# Reading a Nanobody Interface on ParE, One Variant at a Time

The target is the plasmid stabilization system protein ParE from an unclassified Roseateles (the sequence may be one domain of it).

Target sequence: MKVAFSRVAQTELFDILIRIFHENPFAARKMRKEFFRKLSLLAFQPGLGTRGEDFETRETFVKGRYRIVYRVEDEVLWIARIIHTARLWPPG

Starting nanobody sequence: QVQLVESGGGLVQAGGSLRLSCAASGRTEFTNTMGWFRQAPGKEREFVAAIDLYSGSTYYADSVKGRFTISRDNAKNTVYLQMNSLKPEDTAVYYCAANFVPFGIELPSQYIYWGQGTQVTVSS

Co-folded model of the target and the binder:
Amino acid sequence: MKVAFSRVAQTELFDILIRIFHENPFAARKMRKEFFRKLSLLAFQPGLGTRGEDFETRETFVKGRYRIVYRVEDEVLWIARIIHTARLWPPG
Amino acid sequence: QVQLVESGGGLVQAGGSLRLSCAASGRTEFTNTMGWFRQAPGKEREFVAAIDLYSGSTYYADSVKGRFTISRDNAKNTVYLQMNSLKPEDTAVYYCAANFVPFGIELPSQYIYWGQGTQVTVSS
């Protein structure tokens, strides 16, 4: 299944990775790989996430810290948002 | 943010060759894909070629396969488009573009950063 990003989601992912990079470049590269691995898995099995607040969207998580909000339209996995879950899961 | 600067456009006769360059600067750490798009007057911007900077995989529009080659010089953060066997139909403004993900390679909507474009004119 093809993957496409909203402009907001691409910007959100970039901001996440740059913020991590300023603290630890190796951690940023590792997190990037984890995001892409999750997205490839979702493209293969889009039903892995849970239903979101809207009946047309689903959600999944990366490392319990980031929520990927997505939907499937016309055989395309559309990534709508990538947002930090700090309110719900602050690790420290 | 990433800045893209194209160069190498110009006027060339049909059958000729040109090499376009796109130099990237700024926060290029997470640039995954760089590509070329073109727009002729009265037409929509169309995909030409792209390269995944991590895997080295290359992608081409059917209309340019066998004639155009995309390549990179990682030391200079620069991508090249070698255009051979040029046709009048290749006349357009060529834009360099970049995005952060290995998805949606052929879609203009998936590219975040764009250069200002360089004119290529192929005369018959």

Every structure and every change in binding described here was computed by a model that scores predicted interfaces; none was measured. Residues are numbered sequentially along each chain.

## The CDR3 loop, near target V3 and F14

The first variant carried G104→I, in the nanobody's CDR3 loop. It ranked far worse than the starting design, which stayed the current lead. G104 had only grazed V3 of the target, and the model could not place I104 with any confidence. A likely reason is bulk: glycine has no side chain, and isoleucine brought a branched one into a spot that had held none.

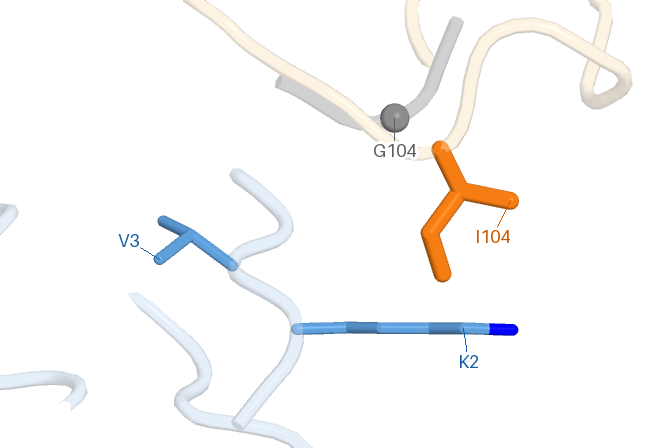
The G104→I substitution near target residues K2 and V3, with the old side chain in gray, the new one in orange and the target in blue. Dashes in these pictures mark polar contacts in a single prediction; the text follows the consensus of the predictions, so the two can differ.

The next variant changed another CDR3 residue, F100→E. It underperformed the current lead in silico, by a plain margin, and was not carried forward. F100 had rested on target F14, and E100 still did. Contact alone was therefore not enough, perhaps because a negative charge is a poor partner for a greasy aromatic ring. Elsewhere, Q110 lost a hydrogen bond from its backbone to Q10, and I112 lost its contact with R7.

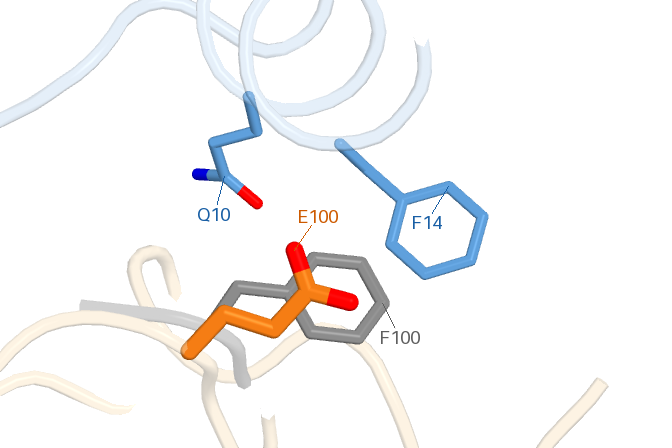
The F100→E substitution beside target residues Q10 and F14.

## The CDR1 loop, against the target's helices

Attention moved to CDR1 with F30→L. The calculation put this variant about level with the current lead, so the lead did not change. F30 had lain against L17, I18, F21 and A28 on the target's helices. L30 kept L17 and I18, gave up F21 and A28, and picked up F14. Losses at R27, Q110 and I112 were accompanied by new CDR3 contacts with Q10, L13 and F36. Leucine is smaller than phenylalanine but just as greasy, which may be why the exchange came out roughly even.

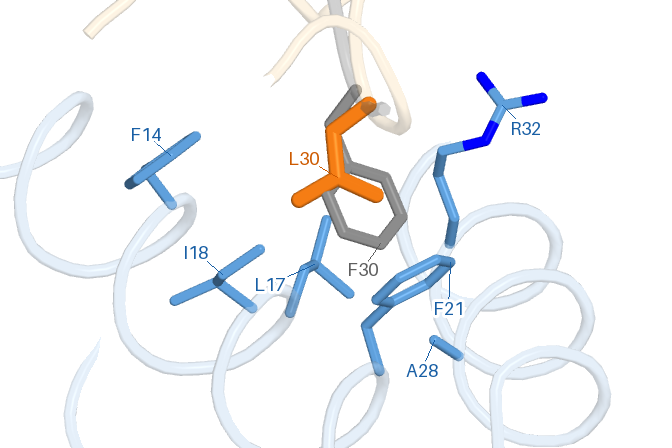
The F30→L substitution among target residues F14, L17, I18, F21, A28 and R32.

One position earlier in CDR1, the following variant carried E29→G. It was disfavored by the calculation, again by a plain margin, and the lead stayed as it was. E29 had reached F21 of the target, while G29 held no lasting contact. The simplest inference is that removing the whole side chain removed its share of the interface. I112 also lost its contact with R7.

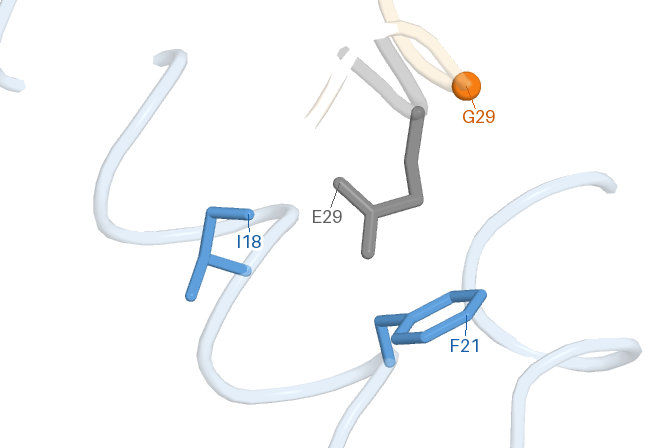
The E29→G substitution near target residues I18 and F21.

## Positions 103, 105 and 100 of CDR3

Back in CDR3, a variant carried F103→Y. It outperformed the current lead in silico by a plain margin and became the new lead, so Y103 was present in everything that followed. F103 had sat against V3, F5 and L39 of the target; Y103 kept all three and added F36. Tyrosine preserves the aromatic ring while adding a polar hydroxyl, and the wider contact probably contributed to the predicted gain.

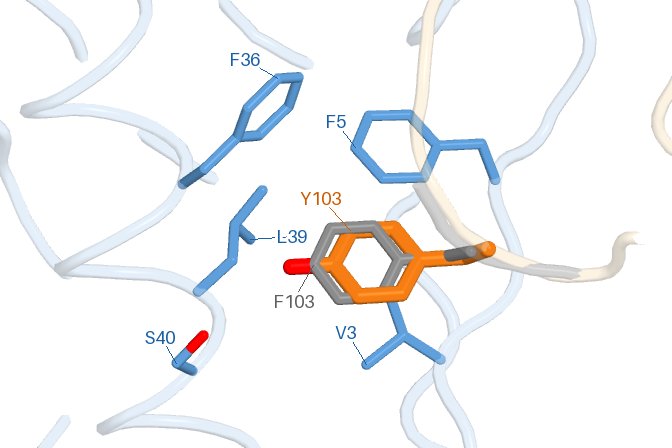
The F103→Y substitution among target residues V3, F5, F36, L39 and S40.

Two residues further along came I105→V. This variant ranked about the same as the current lead and was not adopted. Neither I105 nor V105 held a lasting contact with the target, and the two side chains are similarly greasy, so a small effect is unsurprising. The one recorded loss was elsewhere: a hydrogen bond from the backbone of I112 to R7.

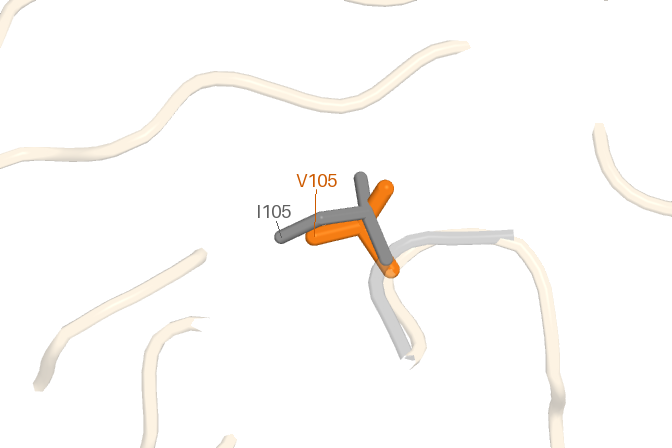
The I105→V substitution, with no target residue close enough to be drawn.

Position 100 came up again, this time as F100→V. The variant was predicted to bind about as well as the current lead, which remained in place. In this lead, F100 touched Q10 and F14, and its backbone formed a hydrogen bond to Q10. V100 kept all of this. Valine is smaller and not aromatic, but it is still greasy, which may be what F14 mainly asks for; the charged E100 had fared worse here.

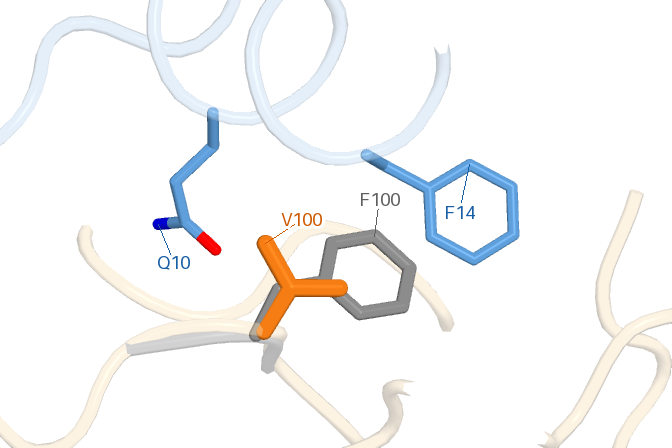
The F100→V substitution beside target residues Q10 and F14.

## CDR1 and CDR3 changed together

The next variant combined three substitutions: R27→H in CDR1, with F100→W and G104→R in CDR3. It was predicted to destabilize the complex strongly, and the current lead stood. R27 had covered F14 and I18, whereas H27 only brushed I18 and H22. W100 kept F14 but lost Q10, including the backbone hydrogen bond. R104 actually gained contacts, with K2, A4 and V76, plus a backbone-to-backbone hydrogen bond with V3. One possible cost is that R104 placed a positive charge beside the positive K2, but the three changes cannot be separated.

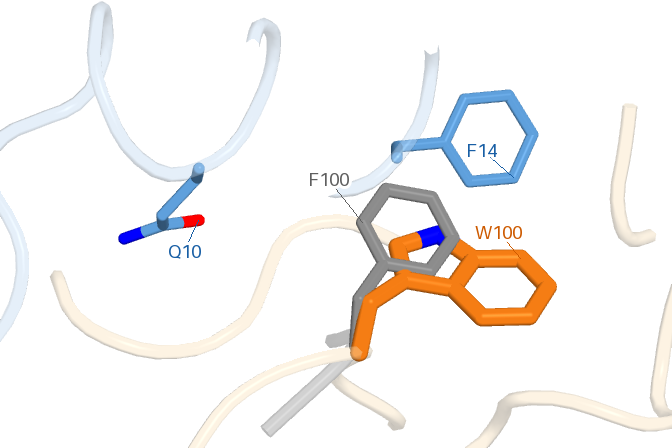
The F100→W substitution from this variant, beside target residues Q10 and F14.

Another triple followed, all within CDR3: F100→I, V101→I and Y103→L. It ranked far worse than the current lead and was set aside. The three original residues together covered V3, F5, Q10, F14, F36 and L39 of the target. None of the replacements could be placed reliably, so there are no new contacts to interpret. All three new side chains are greasy, which suggests that greasiness alone does not secure this loop. Which change did the damage is unknown.

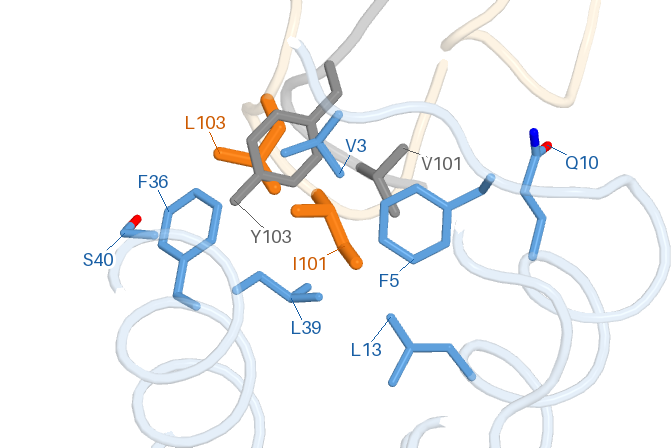
The V101→I and Y103→L substitutions near target residues V3, F5, Q10, L13, F36, L39 and S40.

Then G104→I was tried again, now in the lead containing Y103. Once more it ranked far worse, and the lead was kept. As before, G104 had just grazed V3, and I104 had no dependable placement. The same result in two backgrounds strengthens the inference that a bulky side chain is poorly tolerated here.

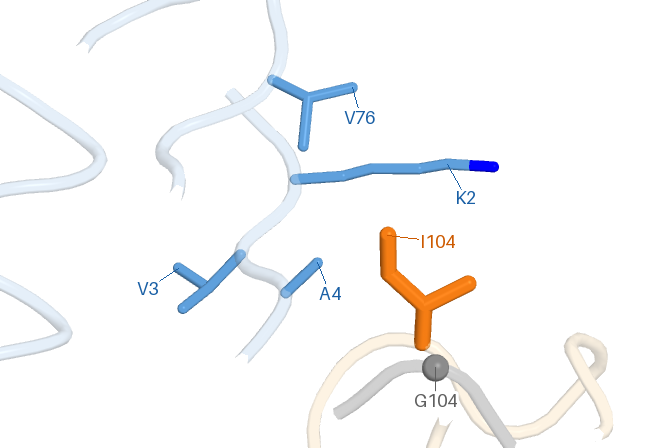
The G104→I substitution in the Y103 background, near target residues K2, V3, A4 and V76.

## Aromatic and charged side chains in CDR1 and CDR2

In CDR1, a variant carried F30→Y. The calculation disfavored it heavily, and it was not carried forward. The contacts do not show why: F30 lay against L17, I18, F21, A28 and R32, and Y30 touched the same five residues. The difference is a single hydroxyl. Placing that polar group in largely greasy surroundings may carry a cost that a contact list misses.

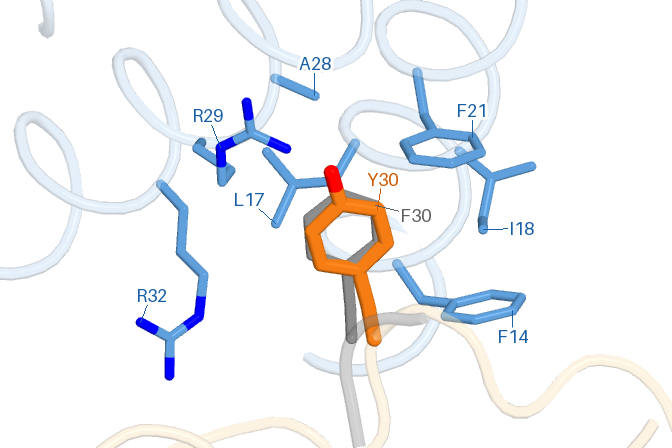
The F30→Y substitution among target residues F14, L17, I18, F21, A28, R29 and R32.

Three separate sites changed in the next variant: Y54→E in CDR2, with V101→I and Q110→V in CDR3. It ranked far worse, leaving the current lead in place. Y54 had contacted R32 and formed a hydrogen bond to it. V101 had touched F5, Q10 and F36. Q110 had contacted A4, with its side chain hydrogen-bonded to the backbone of F5 and its own backbone to Q10. No replacement was placed with confidence. On paper, a negative E54 could attract the positive R32, but this result can neither support nor exclude that. Valine at 110, however, cannot replace the side-chain hydrogen bond, a plausible part of the loss.

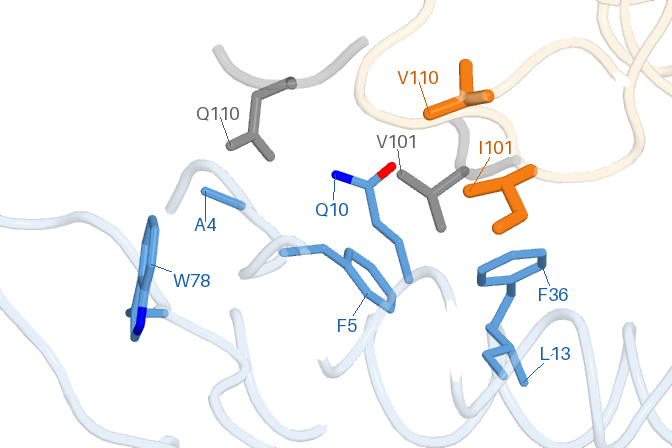
The V101→I and Q110→V substitutions near target residues A4, F5, Q10, L13, F36 and W78.

Position 29 returned with E29→R. This variant underperformed the current lead by a wide margin, and the lead was unchanged. E29 had contacted F21, and the model found no trustworthy position for R29. The swap turned a negative charge into a positive one near the target's R19, so repulsion is a reasonable guess, though an uncertain one without a settled structure.

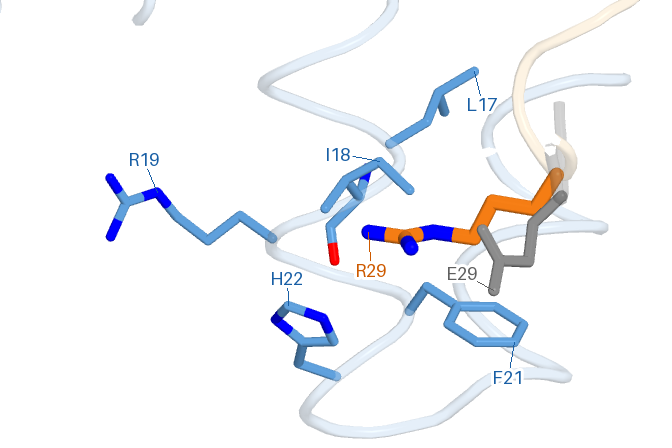
The E29→R substitution, laid onto the earlier design's pose, near target residues L17, I18, R19, F21 and H22.

The following variant combined T31→V in CDR1, Y54→F in CDR2 and L107→E in CDR3. It was favored by the calculation by a plain margin and became the current lead, carrying all three substitutions forward. The contacts do not explain the gain. Positions 31 and 107 had no lasting contact with the target before or after, while F54 kept its contact with R32 but lost the hydrogen bond Y54 had made. The improvement belongs to the group, not to any one member.

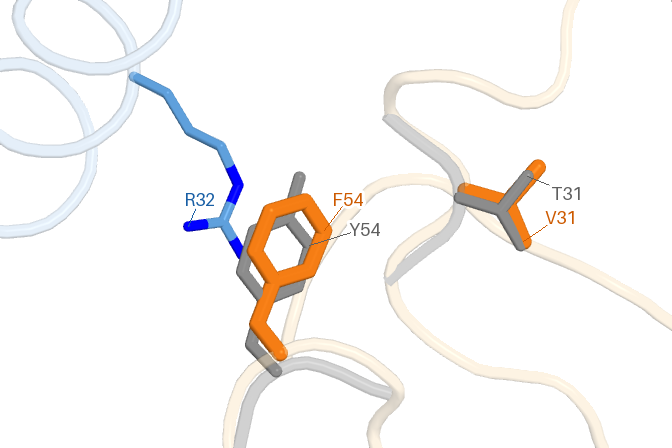
The T31→V and Y54→F substitutions, with target residue R32.

## The new lead's aromatic contacts

Against this lead, a variant combined F30→Y, F54→Y and Y103→M. It ranked far worse and was not adopted. Y30 kept every contact of F30 and added F14, and Y54 still touched R32. M103 held V3, F5 and L39 but lost F36, and I112 lost R7. The loss of the aromatic ring at 103 may have hurt, and F30→Y had already fared badly alone, but the shares cannot be divided.

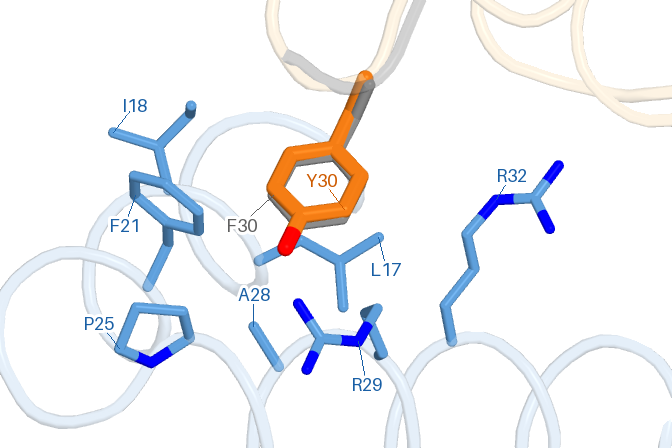
The F30→Y substitution from this variant, among target residues L17, I18, F21, P25, A28, R29 and R32.

A single CDR1 change came next, F30→N. It too was predicted to destabilize the complex by a wide margin, so the lead held. F30 had covered L17, I18, F21, A28 and R32; N30 made only slight contact with the first three. A small polar side chain is probably a poor substitute for a large greasy ring against these helices.

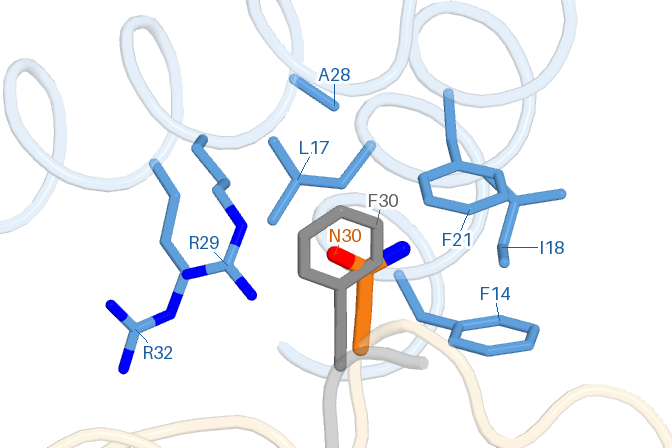
The F30→N substitution among target residues F14, L17, I18, F21, A28, R29 and R32.

In CDR3, the next variant carried P102→E. It ranked far below the current lead, which was retained. P102 had rested on F36 of the target, and E102 still did. As with F100→E, the contact survived while the predicted binding suffered, which fits the idea that a negative charge suits an aromatic surface poorly.

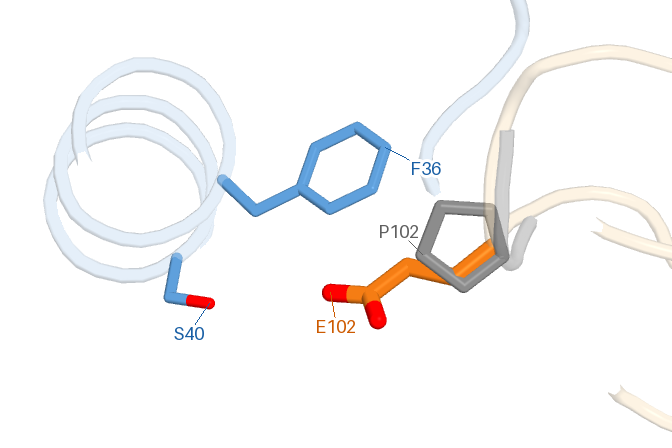
The P102→E substitution beside target residues F36 and S40.

Another variant joined F30→G in CDR1 to F100→Y and Q110→S in CDR3. It was strongly disfavored by the calculation, and the current lead stayed. G30 was left with a faint touch on F14. Y100 reproduced all of F100's contacts. S110 kept the backbone hydrogen bond to Q10 but lost A4 and the side-chain hydrogen bond to F5. Losing the large side chain at 30 is a likely contributor, with the change at 110 possibly adding to it.

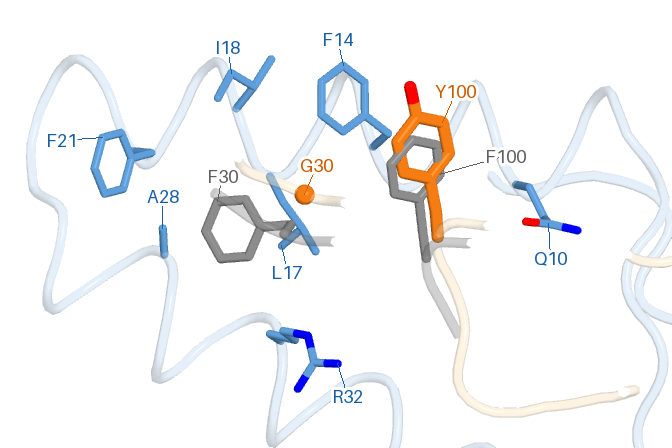
The F30→G and F100→Y substitutions near target residues Q10, F14, L17, I18, F21, A28 and R32.

## The complex as a whole

That was the last variant, and the overall best design was the lead carrying V31, F54, Y103 and E107. It ranked far better than the starting nanobody, with moderate confidence in its predicted interface.

Final nanobody sequence: QVQLVESGGGLVQAGGSLRLSCAASGRTEFVNTMGWFRQAPGKEREFVAAIDLFSGSTYYADSVKGRFTISRDNAKNTVYLQMNSLKPEDTAVYYCAANFVPYGIEEPSQYIYWGQGTQVTVSS

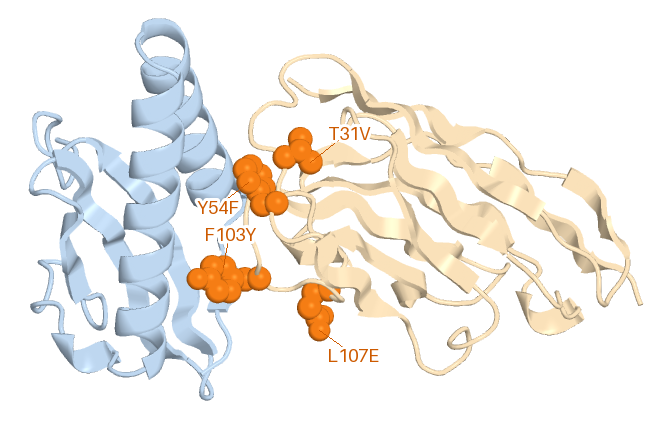
The whole final complex, with the target in pale blue, the binder in pale orange and the side chains that differ from the start as orange spheres.

## What this target wants from a binder

The predictions favor a greasy side chain at position 30, against L17, I18, F21 and A28. Phenylalanine served well and leucine came out about even in the starting design, while tyrosine and asparagine were heavily disfavored. At 29, they favor keeping glutamate over glycine or arginine.

In CDR3, they favor tyrosine at 103, where an aromatic ring meets V3, F5, F36 and L39. Position 100 should stay uncharged and greasy against F14; phenylalanine and valine scored alike. Proline is preferred to glutamate at 102, and glycine at 104, where isoleucine failed twice.

Other lessons are weaker because the edits came in groups. Keeping R27, V101 and Q110 is the cautious choice, since their replacements appeared only in losing combinations. An aromatic residue at 54 suits R32, but the benefit of F54 was never separated from V31 and E107. Above all, the predictions warn against negative charge facing F14 or F36, and against judging a substitution by its contacts alone.